The target is a bacterial R3H domain-containing protein, possibly just one domain of it.

Target sequence: MSAGTSPQGARELLENMLGHLGFSFTLEEEMRGEDAVLHVRMQNPSRLIGRDGETVDDLQFLLNRMLARADEPAGRVIVDVENFRKEQEAGLLAEIREMVDRVRTAGETVELPPMNAYERRIIHQAFRDDPQVETVSPESPSRLKRIRVRPRRPSAT

Starting minibinder: MSPLELLQEFLDSGGNFSLEVAKVMKIFFRQFVREAVKDDSEEEKKEAEEVADRILEQFEKDIKELQ

Structure prediction before any mutation:
């Protein structure tokens, strides 16, 4: 049976990528289920994060492309720089909270900005048990989708 | 001597090699990516190179802002 994606291989590739870009950093590994998480510790992490996380997302994509085999990858590697993904989550929830408040007060459906699957999971989970609003992802093959937030229908009175 | 050590020595010597350093790192990073994806399809290679170029463009912007 396949041993799966090697965390040492992913670590070595990321170290080479960041080394060629001239950064000083350390890496910490974490296994989260079948996913390997590589945590980059560095001063001035914004250089690796980029605008709205575009650079760290590009690094993660490229790393996984390099690890892919002709048959099937065994797992997924996540790249996080310092606490960016945690901070991204908090910022995302704060931003949509204002939009959701408009749904509560005006009773209208709003459409959130385009989001990747990770961001969409954060949104759906935050409002899973909300009694007033519900969230719906469109059926689309696009990797970026716009969640709709709308009033949750109450029971008939 | 690694490219990183060479870069550090130039910076420590008081030289201003920011633009030339970016060119060298661009060459090495691209070669690294190309070798890593050399057995992929032509479409996959093109995608990887486009992503690599996007990263390098952000890197050059960051270096210029540090000056």
């Amino acid at each position: 049976m396949s041993a799966g994606t090697s965390p040492q291989g992913a670590r070595e590739l990321l170290e080479n990528m960041l080394g060629h870009l001239g950064f000083s950093f350390t890496l910490e590994e974490e296994m989260r289920g079948e996913d390997a998480v590589l945590h980059v510790r560095m001063q001035n992490p914004s250089r690796l994060i980029g605008r709205d996380g575009e650079t760290v997302d590009d690094l993660q994509f490229l790393l996984n492309r390099m690890l892919a085999r002709a048959d099937e990858p065994a797992g997924r590697v996540i790249v996080d720089v310092e606490n960016f993904r945690k901070e991204q989550e908090a910022g995302l929830l704060a931003e949509i909270r204002e939009m959701v408040d408009r749904v509560r007060t005006a009773g209208e459906t709003v459409e959130l900005p385009p989001m990747n699957a990770y961001e969409r999971r954060i949104i759906h989970q935050a409002f899973r048990d909300d009694p007033q609003v519900e969230t719906v992802s469109p059926e689309s093959p696009s990797r970026l989708k716009r969640i709709r937030v709308r009033p949750r229908r109450p029971s008939a009175t | 001597m690694s490219p990183l050590e060479l870069l550090q020595e130039f910076l420590d010597s008081g030289g201003n090699f920011s633009l030339e350093v970016a060119k060298v790192m661009k060459i090495f990073f691209r070669q690294f990516v190309r070798e890593a994806v050399k057995d992929d399809s032509e479409e996959e290679k093109k995608e990887a190179e486009e992503v690599a170029d996007r990263i390098l463009e952000q890197f050059e912007k960051d270096i210029k802002e540090l000056q």

All structures and binding effects here are computed rather than measured, and they could be mistaken.

L4F+F32L+A36M+E47D: keep or toss, going by predicted binding? The starting design has no reliable placement on the target, so none of these binder residues has a known partner.

Toss; binding is predicted to worsen. The mutant doesn't settle into a position either, which leaves no contacts to explain the drop.

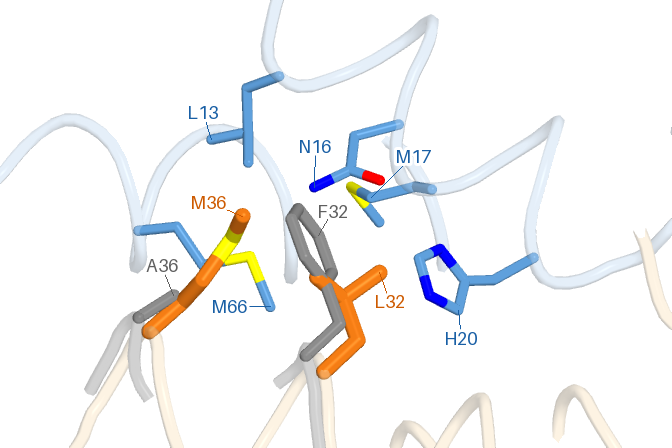
F32L and A36M near target L13, N16, M17, H20 and M66, with old side chains in gray, new ones in orange and target residues in blue. Dashes in these pictures mark polar contacts in a single prediction; the discussion ignores those that don't recur across predictions.

What happens to binding in the M25Q+F32L+D40E+E44L mutant? These mutations also go into the starting design, with no dependable contacts to compare against.

It likely stays put. The model does now place the binder: Q25 rests on target H20, L32 on target L13, N16, M17, H20 and M66, and L44 on target R65, while E40 grazes target A68. These contacts bring no predicted advantage, so the starting design stays.

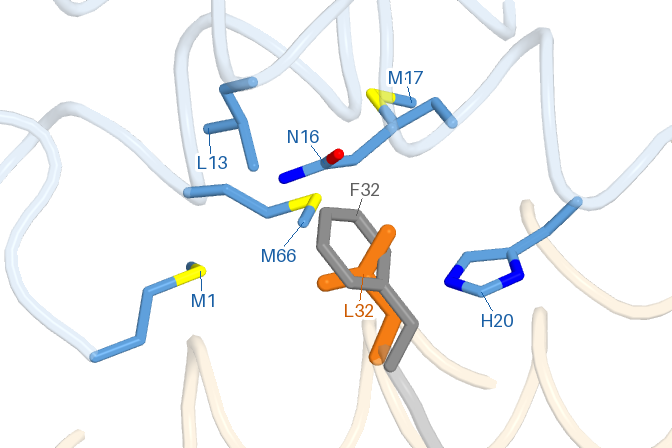
F32L with target M1, L13, N16, M17, H20 and M66.

Is F28G a gain, a loss or neutral for predicted binding? F28 is in the binder's second helix, with no established partner in the starting design.

A gain, and this mutant becomes the best design so far. G28 only brushes target H20, but the binder now has a defined position, with its neighboring F29 against the target. Glycine has no side chain to offer and usually makes helices less stable, so the likely benefit is room: the phenyl ring may have kept the two surfaces apart.

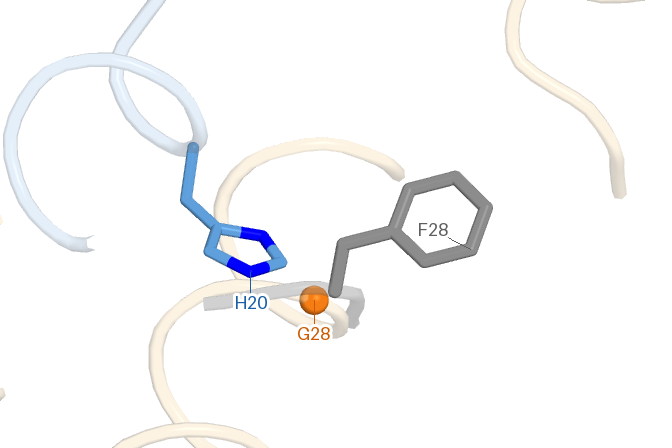
F28G beside target H20.

Is F29Y tolerated without loss of predicted affinity? Binder F29, next along the second helix, lies against target M17, H20 and L21.

No, predicted affinity falls sharply, and the binder no longer docks convincingly. Tyrosine adds just a hydroxyl to the ring. The likely trouble is that this snug, largely greasy site has neither space nor a hydrogen-bond partner for it.

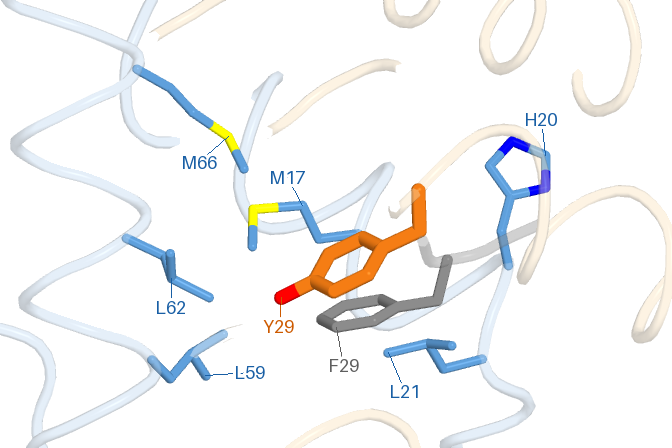
F29Y among target M17, H20, L21, L59, L62 and M66.

What is the net effect on binding of F32S+A36L+R54Y+F59W? On the binder's second helix, F32 covers target N16, M17, H20 and M66, and A36 meets target M66. On the third, R54 forms a salt bridge with target D58 while sitting near the like-charged target R143, and F59 skims target L21 and F23.

A large predicted loss, with no trustworthy placement left. Serine gives up a broad hydrophobic surface and tyrosine gives up the charge pairing. Either could hurt, as could the added bulk at binder positions 36 and 59.

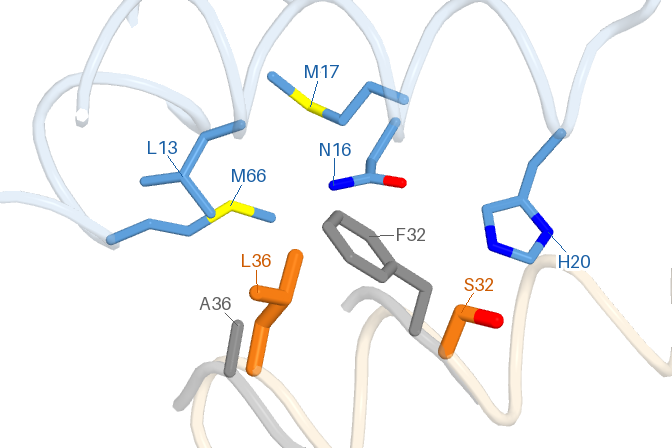
F32S and A36L, with the mutant laid onto the earlier design's pose, near target L13, N16, M17, H20 and M66.

D40W+Q58L: keep or toss? Binder D40, in the loop between the second and third helices, has slight contact with target R65. Binder Q58, on the third helix, just reaches target T55.

Toss; modelled binding worsens. W40 spreads over target R65, M66 and R69, and L58 leans on target E54 and T55. Elsewhere, binder L11 gains target S24, F32 gains target L13, and E44 pairs with target R69. But binder F32 loses target M66, V33 loses target L62, and E44 stops lying against target R65. Extra bulk at the rim may be prying the central contacts loose.

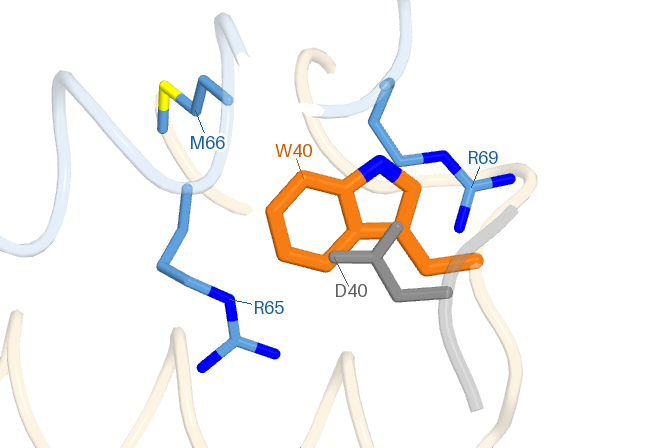
D40W with target R65, M66 and R69.

What happens to binding with F29L+E44L+L56M+K61R? Binder F29 sits on target M17, H20 and L21. On the binder's third helix, E44 lies along target R65 and forms a salt bridge with it, L56 grazes target L21, and K61 is near the similarly charged target R51.

It likely goes down a long way, and the model can no longer place the binder reliably. Leucine may fill the site of F29 less well than a flat ring does, which would fit the sensitivity seen with tyrosine. A salt bridge goes too, however, so the blame can't be assigned.

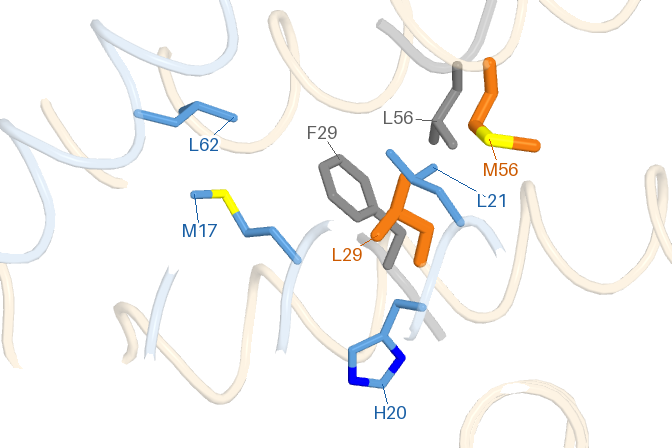
F29L and L56M, with the mutant laid onto the earlier design's pose, near target M17, H20, L21 and L62.

Would you label A48S a gain, a loss or neutral? A48, on the binder's third helix, makes only glancing contact with target L62.

A predicted gain, and A48S joins F28G in the best design so far. S48 forms a hydrogen bond with target R65, while binder E44 loses its salt bridge to that arginine. Serine adds a polar group with very little bulk, which plausibly suits the current arrangement around target R65.

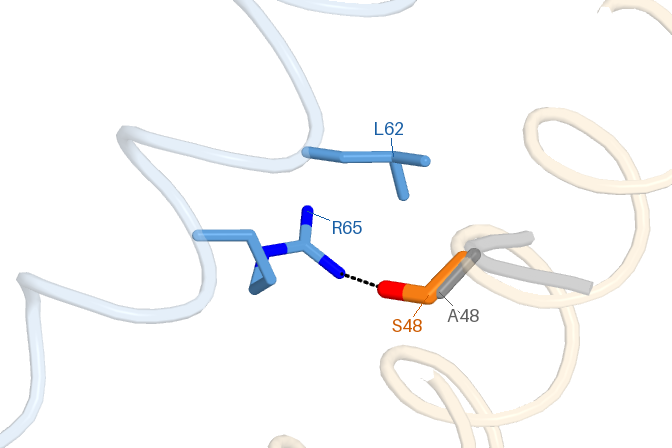
A48S with target L62 and R65.

Is F32L+R54T tolerated without a drop in predicted affinity? Binder F32 rests on target N16, M17, H20 and M66, and binder R54 pairs with target D58, close to target R143.

No, some affinity is lost in the model. L32 keeps the phenylalanine's partners and adds target L13, but T54 hardly reaches target D58, and binder V51 comes away from target L62. The missing salt bridge is the likelier cause, since threonine is short and uncharged, though the two mutations aren't separated here.

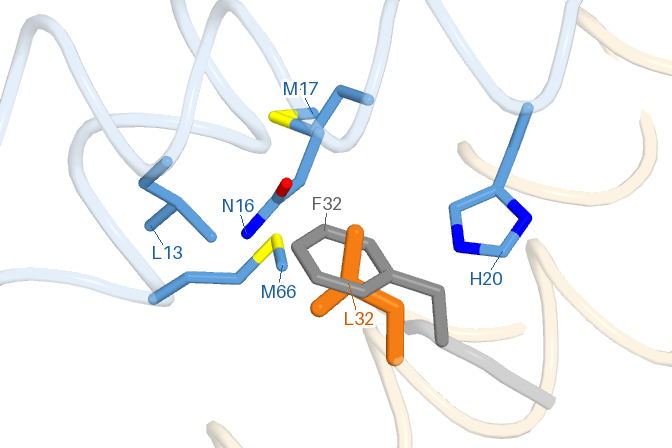
F32L with target L13, N16, M17, H20 and M66.

What does F29Q+V37I+S48G+R54L do to binding overall? Binder F29 now nestles against target M17, H20, L21 and L62, and V37, on the same helix, brushes target R65 and M66. Binder S48 has its hydrogen bond to target R65, and R54 its salt bridge to target D58.

The prediction is a heavy net loss, with no credible docked position. This mutant puts a polar amide where the ring sat among hydrophobic residues, and removes the groups that made the hydrogen bond and the salt bridge. Any of these could contribute.

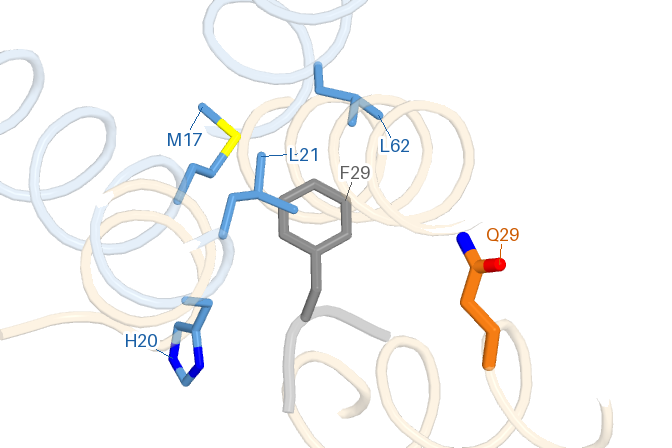
F29Q, with the mutant laid onto the earlier design's pose, near target M17, H20, L21 and L62.

L4P+D40L: keep or toss? L4, early in the binder's first helix, skims target S24. In the binder's loop, D40 now forms a salt bridge with target R69.

Keep; predicted binding improves, and both mutations enter the best design so far. P4 has no lasting contact with the target, while L40 lies against target R65. Binder L66 also gains target R47, and binder S48 loses its hydrogen bond. Arginine's long carbon stem can host a hydrophobic neighbor, and leucine may use it with less crowding than tryptophan did. The proline's share of the gain is unknown.

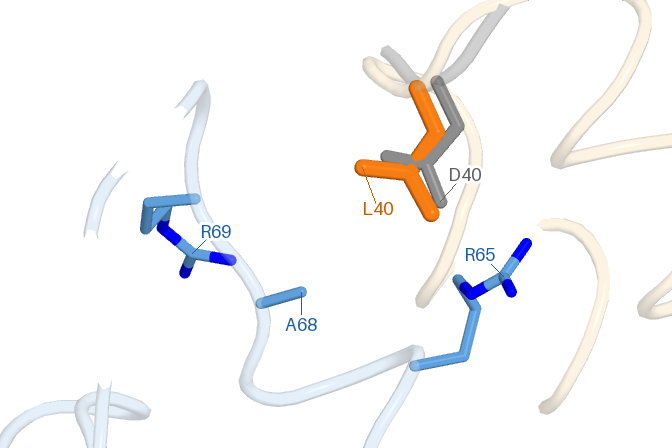
D40L with target R65, A68 and R69.

What happens to binding in the L7F+F32L+E47R+V51F mutant? L7, in the binder's first helix, stays off the target, and F32 covers target N16, M17, H20 and M66. On the binder's third helix, E47 pairs with target R65, and V51 fits against target D58, F61 and L62.

It likely drops steeply, and the binder shifts on the target. Binder R47 now pairs with target D58, near the positive target R143, and F51 presses on target T55, D58, L59 and L62. F7 still touches nothing steadily, and L32 retains only target M66. New contacts form, including a salt bridge from binder R54 to target E54, but binder F29 loses target H20, V33 loses target M66, and E44 loses target R65. The charge reversal and the larger side chain at position 51 probably push the binder out of its seat.

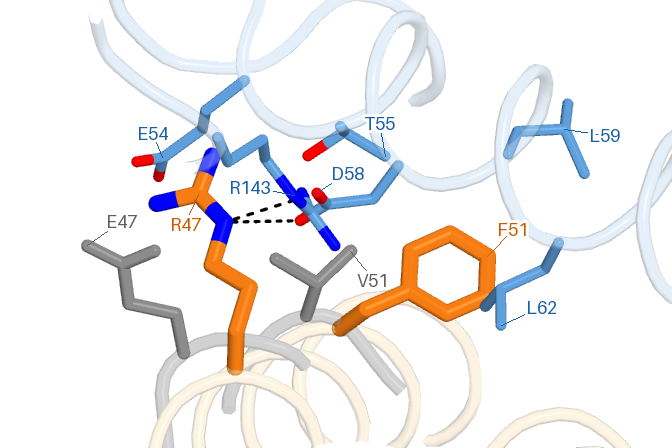
V51F and E47R, with the old binder laid onto the new pose, near target E54, T55, D58, L59, L62 and R143.

Gain, loss or neutral: which describes E9L+E44L+S48A+E49L? Binder E9, in the first helix, and E49, in the third, have no steady partners. Binder E44 lies along target R65, and S48 now only grazes target L62 and R65.

Neutral, by prediction, so the mutations are dropped. L44 and A48 touch what their predecessors did, and L9 and L49 stay clear. Binder V37 gains target M66 while binder L66 loses target R47. With the serine's hydrogen bond already gone, alanine seems to serve about as well.

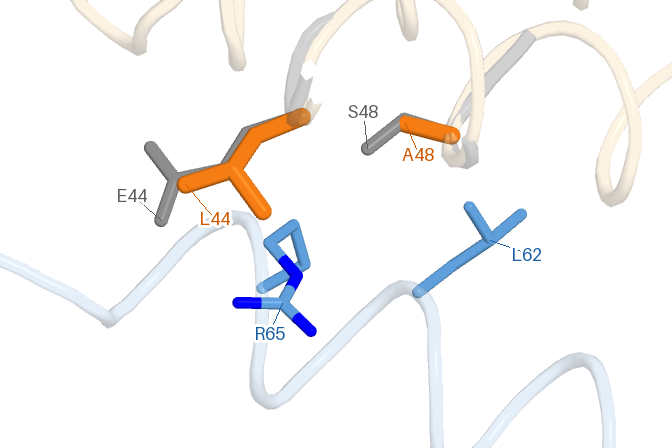
E44L and S48A with target L62 and R65.

Is F32L+A36Y+Q58V+D62Q tolerated without loss of modelled affinity? Binder F32 sits on target N16, M17, H20 and M66, and A36 on target M66. On the binder's third helix, Q58 brushes target T55, and D62 brushes target R47.

Yes, and predicted affinity even improves, so all four go into the best design so far. L32 and Y36 both keep the old partners and add target L13. Binder Q62 lies against target R47 and forms hydrogen bonds with it, including to its backbone, while V58 still only grazes target T55. Binder V37 gains target M66, though binder V51 and I55 lose target L62, and binder L66 loses target R47.

Tyrosine's wider hydrophobic cover and glutamine's longer reach are both plausible reasons. F32L has also appeared in neutral and weaker mutants, so its own contribution is unclear.

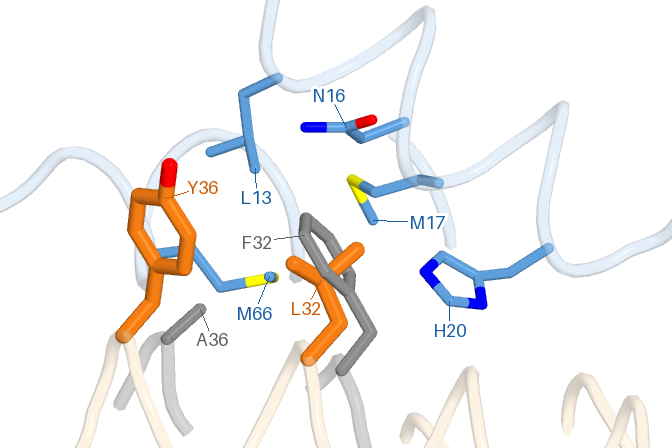
F32L and A36Y with target L13, N16, M17, H20 and M66.

What is the net effect of F59L on binding? F59, on the binder's third helix, now rests against target L21, F23, L48 and T55.

No net effect is predicted, and F59 stays. L59 holds on to target L21 and F23 but lets go of target L48 and T55. The hydrophobic contacts it keeps appear to be enough.

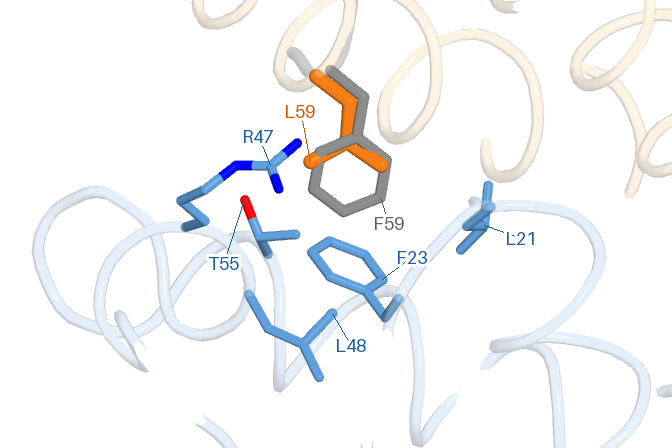
F59L with target L21, F23, R47, L48 and T55.

Q8R: keep or toss, binding-wise? Q8 sits in the binder's first helix with no persistent target contact.

Either; predicted binding is essentially unaffected, and Q8 is retained. R8 doesn't engage the target, so the added charge probably has nothing to act on.

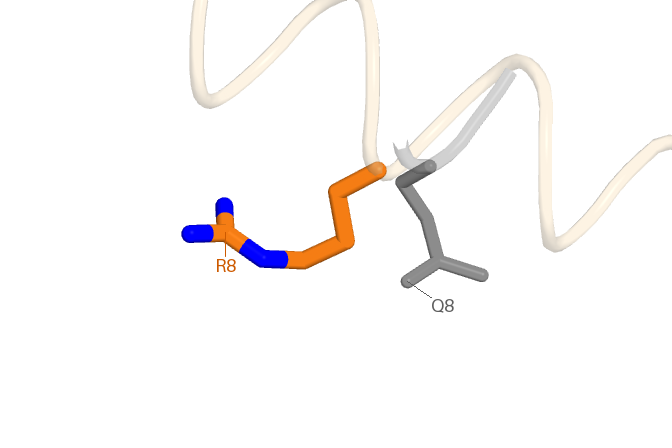
Q8R, with no target residue close enough to draw.

What happens to binding with S41G? Binder S41 follows L40 in the loop and has no steady partner on the target.

It likely stays put, and the design is left as it is. G41 also stays off the target, and any flexibility it adds to the loop seems to matter little.

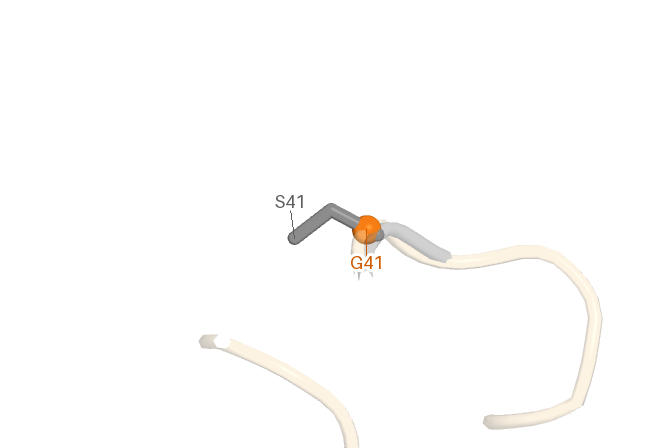
S41G, with no target residue near enough to show.

Does Q8R+F17V count as a gain, a loss or neutral? Neither binder Q8 nor F17, in the loop after the first helix, makes lasting contact with the target.

Neutral in the prediction, so neither mutation is carried forward. R8 and V17 remain away from the interface, which probably explains why even losing an aromatic ring has so little effect.

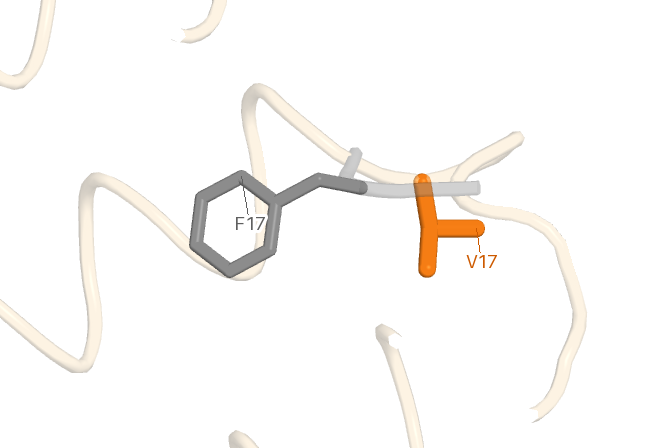
Q8R and F17V, with the old binder laid onto the new pose and no target residue close enough to draw.

The best design overall is L4P+F28G+F32L+A36Y+D40L+A48S+Q58V+D62Q. It is predicted to bind far better than the starting design, and its interface is modelled with confidence.

Final minibinder: MSPPELLQEFLDSGGNFSLEVAKVMKIGFRQLVREYVKDLSEEEKKESEEVADRILEVFEKQIKELQ

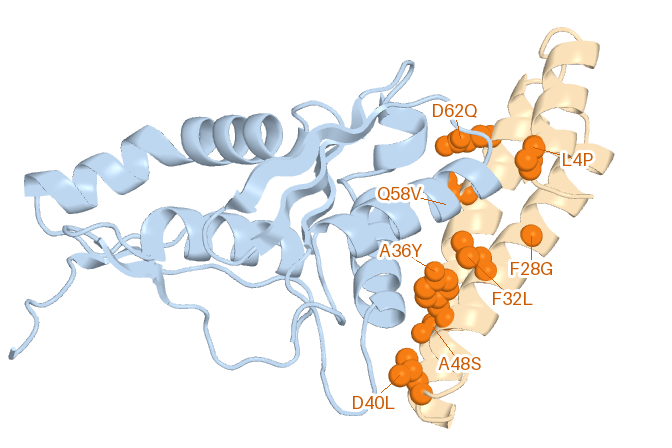
The whole final complex, with the target in pale blue, the binder in pale orange and side chains that differ from the start as orange spheres.

The predictions favor a binder that lays two helices across the target's largely hydrophobic patch of L13, M17, H20, L21, F23, L62 and M66. On the binder's second helix, they favor glycine over phenylalanine at 28 and phenylalanine at 29. Every mutant that replaces F29 fares far worse, though only tyrosine is tested alone. Binder M25, L32, V33, Y36 and V37 extend that hydrophobic cover, and on the third helix either phenylalanine or leucine serves at 59.

Around the patch, the models favor side chains matched to the target's charged residues. Binder E47 pairs with target R65, which binder L40 and E44 also lie against. Binder R54 pairs with target D58, flanked by the aliphatic binder V51 and I55, and binder Q62 forms hydrogen bonds with target R47. A small serine or alanine fits at binder position 48.

The changes to avoid, on these predictions, are polar groups at binder position 29 and, less certainly because they come in combinations, serine at 32, large rings at 40 or 51, and losing the charges at 47 or 54. Mutations at binder positions 8, 17 and 41, which stay off the target, offer no predicted gain.